The target was a bacterial polymer-forming cytoskeletal protein, or possibly one domain of it: MSDVIVIDGDMTTFKPSFGAATVVVRPGRITASGKARVLGKLACVVGDETSVSVAGCMYSAGPYSIPGTGTLSIASLAANQQAGTCQTGSKKLLLKGGSFTARFTVSVPAMQPPPGPGSPIPDPTPTYSGSGSFVATDATVKAG

The starting binder was a nanobody, numbered here sequentially along its chain: EVQLVESGGGLVQAGGSLRLSCVASGITFSYYSSAWYRQPPGNERDWVATILSGITNYADSVKGRFTVSRDNAKNTLYLQMNSLEPEDTATYYCWDMINFIWGQGTLVTVSS

The two are predicted to dock like this:
């Protein structure tokens, strides 16, 4: 009934598939916003996922084969990543859980090469959705 | 001189297989995005597959049937096409980011 708590400095991983986009992913890192500790470890709370940001990742998307760049972030947590009964202050503890929804935000659009003379066509899509997970560094720290 | 040369096209029955090759001279494929496109008769050029830093992606119409790969020793991009259907009939082109050029293409005809 319990799951591993996400603590300050834990890593995130991202799957490279973001719908039509393929992203050359790198791991992220989460920072705890508060001072609460569970068994001596600085615990992350719901909301701390907004600290995860991985800039400068290359991507391509369908016909846009000329790579662009963008930023990986967490769009939303799964329900099993939020403690049901364990809180610190008014905020729920953040759990490892399963997969969160990831967001890839385009900075420099990927481009479609033209079939003849002309300019490359930029990818008009500003964001792509994907998934990722937390990598807990201390599996002994758990909550419900 | 930088060139992209496609080969391996031909006439094949539905359900058959072909392996297309694209040989690059004057450059290597290993650091850049490379892709296959196809142009059905009377239609615009469509995206087929991309390999970006070893990560492959495919058009929905070819997923599970086509595989893009690269052989760095031979400086060659491949497209393995299995379970071919008549709607796969097209001239197939490779494209490479660094050259911003297209080859002449190789014709694939899939008969029913």
């Amino acid at each position: 009934m319990s799951d591993v708590i996400v603590i300050d400095g834990d890593m995130t991983t991202f799957k490279p598939s973001f719908g039509a986009a393929t992203v050359v992913v790198r791991p992220g890192r989460i920072t705890a916003s508060g001072k609460a500790r569970v068994l001596g470890k600085l615990a992350c709370v719901v909301g701390d996922e907004t600290s995860v940001s991985v800039a400068g990742c290359m991507y391509s998307a369908g016909p846009y084969s000329i790579p662009g760049t963008g930023t990986l972030s967490i769009a939303s947590l799964a329900a099993n990543q939020q403690a049901g009964t364990c809180q610190t202050g008014s905020k729920k503890l953040l759990l490892k859980g399963g997969s969160f929804t990831a967001r890839f935000t385009v900075s420099v659009p990927a481009m479609q090469p033209p079939p003849g003379p002309g300019s490359p066509i930029p990818d008009p899509t500003p964001t792509y959705s994907g998934s990722g997970s937390f990598v807990a560094t201390d599996a002994t720290v758990k909550a419900g | 001189e930088v060139q992209l040369v496609e080969s391996g096209g031909g006439l094949v029955q539905a359900g058959g297989s072909l392996r297309l090759s694209c040989v690059a001279s004057g450059i290597t494929f290993s650091y850049y995005s490379s892709a296959w496109y196809r142009q059905p008769p009377g239609n615009e050029r469509d995206w087929v597959a991309t390999i970006l830093s070893g990560i492959t992606n495919y058009a929905d119409s070819v997923k599970g049937r086509f595989t893009v790969s690269r052989d760095n020793a031979k400086n060659t991009l491949y497209l393995q096409m299995n379970s071919l259907e008549p709607e796969d009939t097209a001239t197939y082109y490779c494209w490479d980011m660094i050259n911003f050029i297209w080859g002449q293409g190789t014709l694939v005809t899939v008969s029913s």

The site combined target strands (T22, V23 and M58 to S60) with loops containing P16, A20, V24, G62 to P67, P113 to P115 and P120. It was rich in prolines and other nonpolar residues. All structures and binding outcomes here were computed predictions, not measurements.

## Round 1: S33G and L52Y

Applied to the starting design, S33G and L52Y strongly disfavored predicted binding. In CDR1, S33 had hydrogen-bonded to the target's S65 backbone and touched its P67. In CDR2, L52 had rested against target V24, Y59, S60 and P67. Glycine gave up the hydroxyl while tyrosine added bulk, and either could explain why no reliable pose emerged.

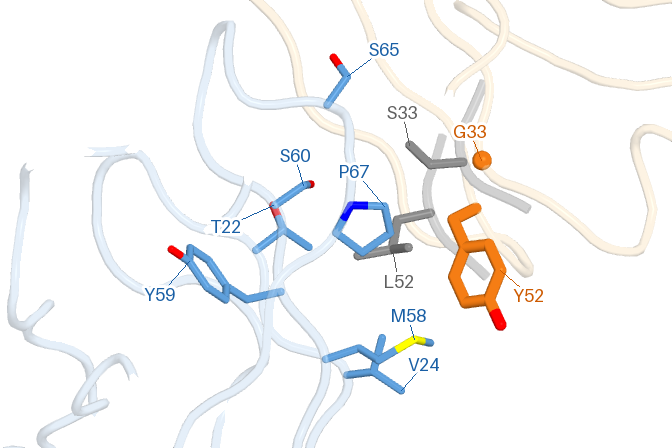
S33G and L52Y overlaid on the earlier pose near target V24, S65 and P67, with old side chains gray, new ones orange and target residues blue. Throughout, dashed lines are the polar contacts of just the one model drawn; a bond that most other predictions lack is treated as absent in the text.

## Round 2: S33A and L52Y

The computed result for S33A with L52Y was much weaker binding, again without a dependable pose. Alanine is less flexible than glycine, so extra floppiness was unlikely to be the whole story. The missing hydroxyl and the large tyrosine both remained suspects.

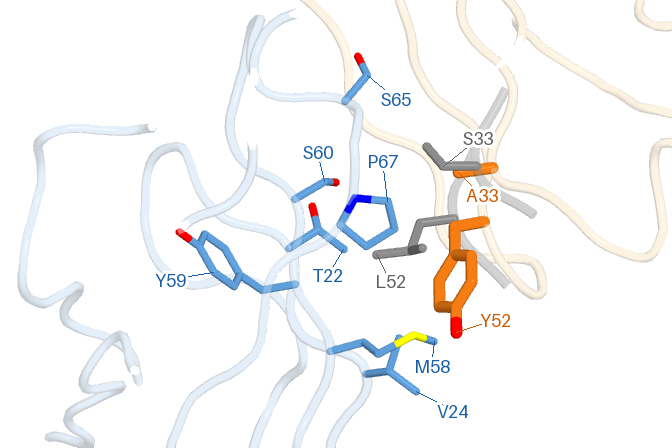
S33A and L52Y overlaid on the earlier pose beside target V24, Y59, S65 and P67.

## Round 3: S34H and L52I

Carrying S34H and L52I, the binder formed a far weaker predicted interaction, and its placement was uncertain. S34 had made no lasting target contact, so histidine might have disturbed the nanobody's own packing. Isoleucine kept leucine's size but moved its branch point, and the two effects could not be separated.

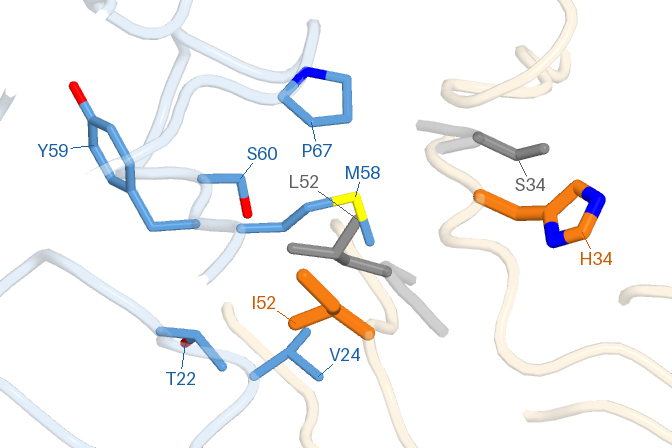
S34H and L52I with target V24, Y59, S60 and P67.

## Round 4: S33W and L52F

S33W and L52F sharply disfavored modelled binding, leaving no convincing pose. Both put large rings where smaller side chains had met the target's P67, so crowding was plausible. Tryptophan also lacked the hydroxyl that had reached the target's S65 backbone.

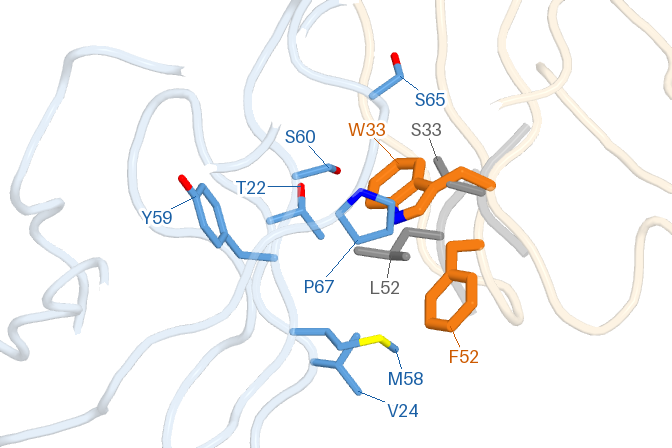
S33W and L52F superposed on the earlier pose near target V24, S65 and P67.

## Round 5: T50D and W95I

Much weaker binding was computed for T50D and W95I, with no trustworthy pose. The binder's T50 had hydrogen-bonded to target S65, and W95 in CDR3 had covered target S65, I66 and P113. Burying a charge and shrinking a broad ring could each have been costly. The starting sequence remained the working design.

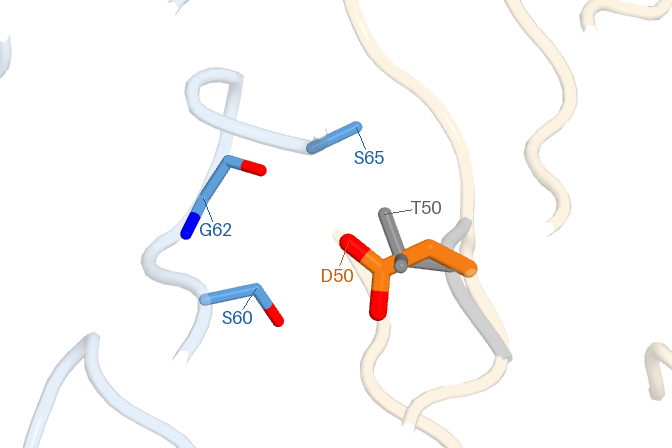
T50D superposed on the earlier pose beside target S60, G62 and S65.

## Round 6: F29I, Y32F and M97A

With F29I, Y32F and M97A, the predicted interaction was far stronger, and this became the working design. In CDR1, Y32 had had no steady partner, whereas F32 lay against target M58, a natural match for a nonpolar ring. In CDR3, M97 had touched target P67, and the smaller A97 met I66 instead.

Binder position 29 stayed off the target, and T50 lost its hydrogen bond to target S65. Better nonpolar fit may have outweighed that loss, but no single substitution could claim the gain.

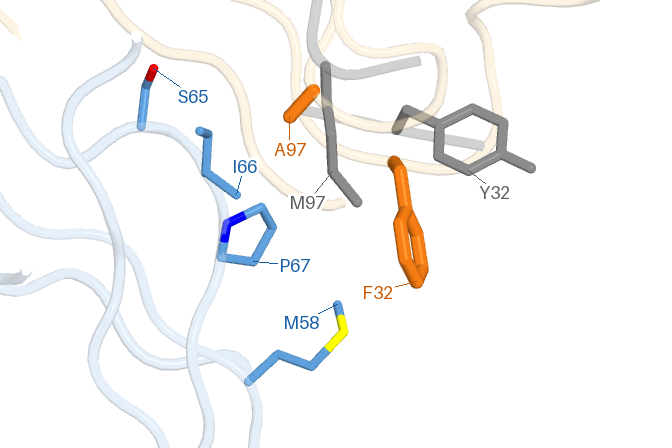
Y32F and M97A near target M58, I66 and P67.

## Round 7: S53L and W95R

Applied to the working design, S53L and W95R disfavored predicted binding. In CDR2, L53 touched target V24, as serine had. R95 kept tryptophan's contact with target P113 but lost I66, perhaps because a charged, flexible chain covered that nonpolar patch poorly.

Elsewhere, the binder's T50 gained contact with target S65, but its F32, R45 and L52 parted from target M58, P115 and S60, respectively. The pair was dropped.

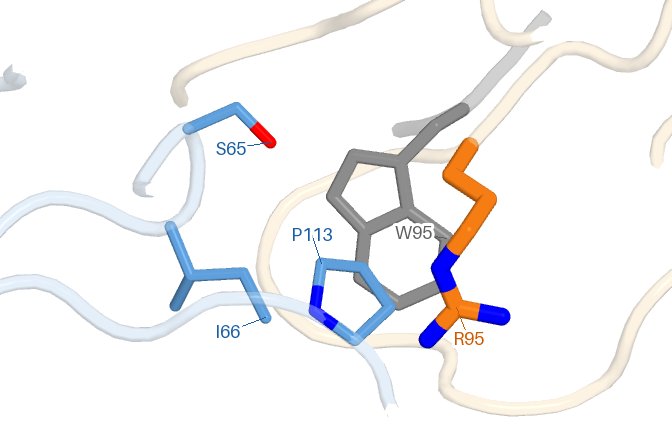
W95R beside target S65, I66 and P113.

## Round 8: S53F and I98L

Tighter binding was computed for S53F and I98L, and both joined the working design. S53 had reached only target V24, while F53 spanned V24 and M58, and the binder's F32 now also touched target P67. Position 98 in CDR3 had no steady contact before or after. The ring's wider nonpolar coverage was the likelier explanation, though it was never tested alone.

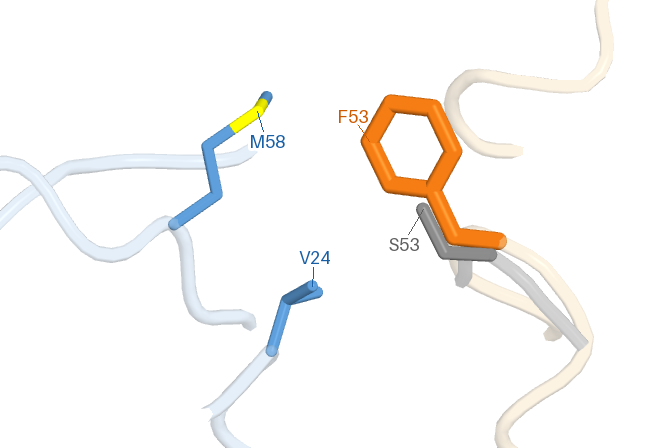
S53F with target V24 and M58.

## Round 9: F32D, S33R and A35L

Carrying F32D, S33R and A35L, the binder had a far weaker predicted interaction and no credible pose. Aspartate replaced the ring that had covered target M58 and P67, arginine replaced the small hydrogen-bonding serine, and leucine enlarged a residue that had only grazed target S65. Charge and crowding were both plausible causes.

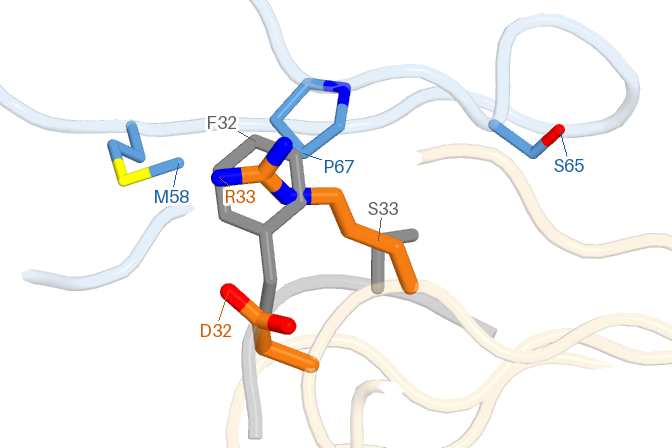
F32D and S33R near target M58, S65 and P67.

## Round 10: F32Y and A97F

F32Y and A97F strongly disfavored modelled binding. Y32 lost phenylalanine's contacts with target M58 and P67, echoing the starting design and suggesting that the hydroxyl suited this spot poorly. F97 kept alanine's contact with target I66 and added P67, possibly competing with binder residue 32 for room. The extra contact did not rescue the pair.

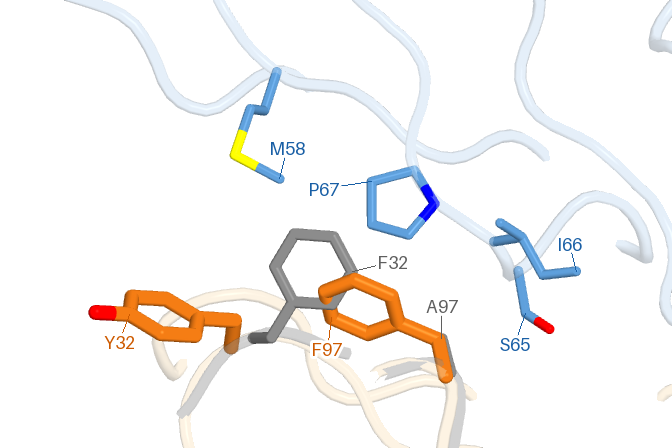
F32Y and A97F beside target M58, I66 and P67.

## Round 11: L52I and I55L

The computed result for L52I and I55L was tighter binding, and both entered the working design. These CDR2 residues kept their partners: target V24, Y59 and P67 for position 52, and target P16, T22 and V24 for position 55. The contacts therefore did not explain the gain, though altered branching may have refined the fit.

L52I had also appeared in round 3. Its acceptance here pointed toward S34H as the earlier problem, although the surrounding sequence had since changed.

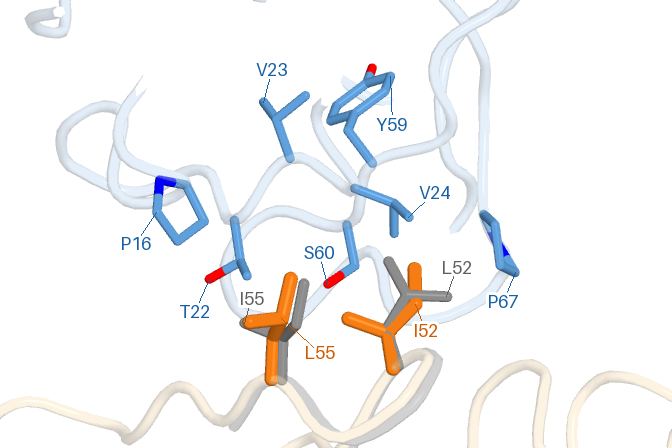
L52I and I55L with target P16, T22, V24, Y59 and P67.

## Round 12: T50R, I52G and F53L

With T50R, I52G and F53L, the predicted interaction was far weaker than that of the working design. T50 had only skimmed the target, whereas R50 hydrogen-bonded to target S60 and the backbones of A20 and G62. But G52 gave up isoleucine's packing and merely brushed target T22, while L53 kept target V24 and traded M58 for T22.

The binder's F32 picked up target V24, Y59 and S60. Meanwhile, its S33 lost target P67, L55 lost target V24, and W47 lost its hydrogen bond to target G62. The new polar contacts apparently could not pay for this rearrangement.

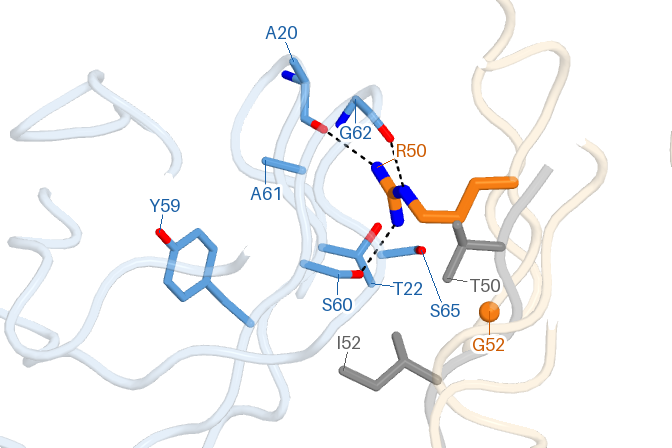
T50R and I52G near target A20, T22, S60 and G62.

## Round 13: S33K, A35G and W95S

S33K, A35G and W95S heavily disfavored predicted binding, and no reliable pose was found. Lysine put a long, charged chain in place of the serine bonded to target S65, and glycine removed a methyl group close by. S95 was probably too small to replace tryptophan against target I66 and P113.

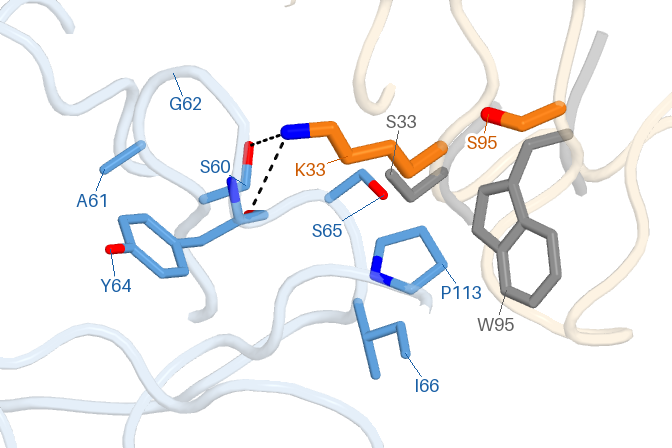
S33K and W95S beside target S65, I66 and P113.

## Round 14: S33T and F100V

Much weaker binding was computed for S33T and F100V. T33 touched target S65 and P67 but, despite keeping a hydroxyl, lost serine's backbone hydrogen bond. In CDR3, F100 had met target I66 and P120, while the shorter V100 held neither. Both changes were chemically modest, yet each came with a lost interaction.

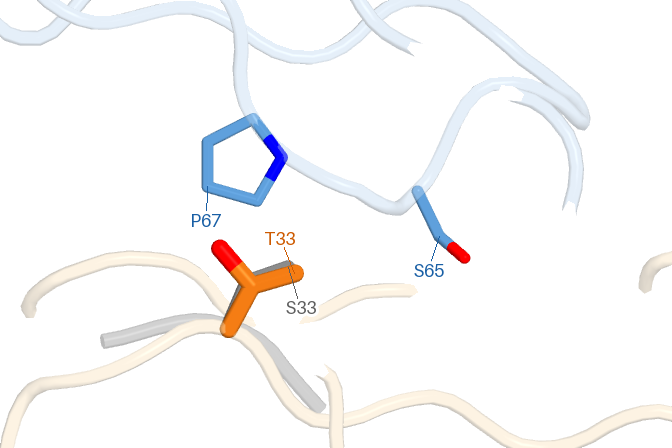
S33T with target S65 and P67.

## Round 15: F32I, L55P and N57H

Carrying F32I, L55P and N57H, the binder formed a far weaker predicted interaction, with no settled pose. Isoleucine removed the ring against target M58 and P67. Proline may have distorted CDR2 where leucine had met target P16, T22 and V24, and histidine may not have reproduced N57's hydrogen bond to the target's A20 backbone.

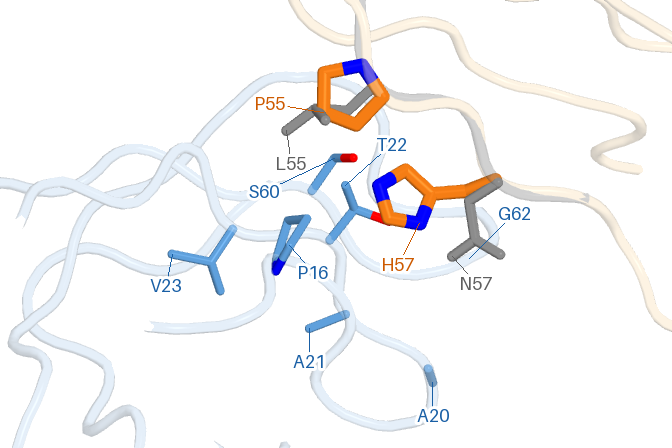
L55P and N57H overlaid on the earlier pose near target P16, A20 and T22.

## What the target wants

The best design came from round 11 and carried F29I, Y32F, L52I, S53F, I55L, M97A and I98L. It had a confidently modelled interface and far better predicted binding than the start.

Its sequence was: EVQLVESGGGLVQAGGSLRLSCVASGITISYFSSAWYRQPPGNERDWVATIIFGLTNYADSVKGRFTVSRDNAKNTLYLQMNSLEPEDTATYYCWDALNFIWGQGTLVTVSS

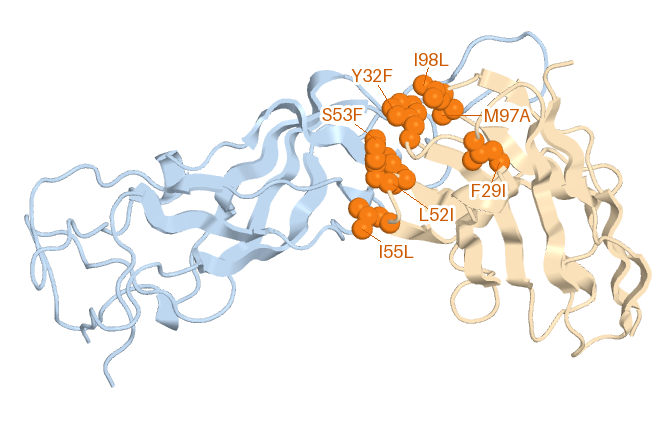
The final complex, with the target pale blue, the binder pale orange and side chains that differ from the start as orange spheres.

The predictions favored close nonpolar packing. On the binder, that meant phenylalanines at 32 and 53 around target M58, isoleucine at 52 and leucine at 55 around target V24, and W95, a small A97 and F100 around target I66. Every variant that replaced S33 or W95 fared worse, though always alongside other substitutions.

Framework residues also carried the interface, but were never varied. The binder's Y37 and W47 hydrogen-bonded to the target's G62 to S65 loop, while R45 and W102 met its P113 to P115 stretch.

With the caveat that substitutions always came in groups, the predictions favored keeping the backbone hydrogen bonds made by binder S33 and N57. They argued against charges at 32, 33, 50 or 95, tyrosine at 32, rings or glycine at 52, proline at 55, added bulk at 34, 35 or 97, and smaller side chains at 95 or 100.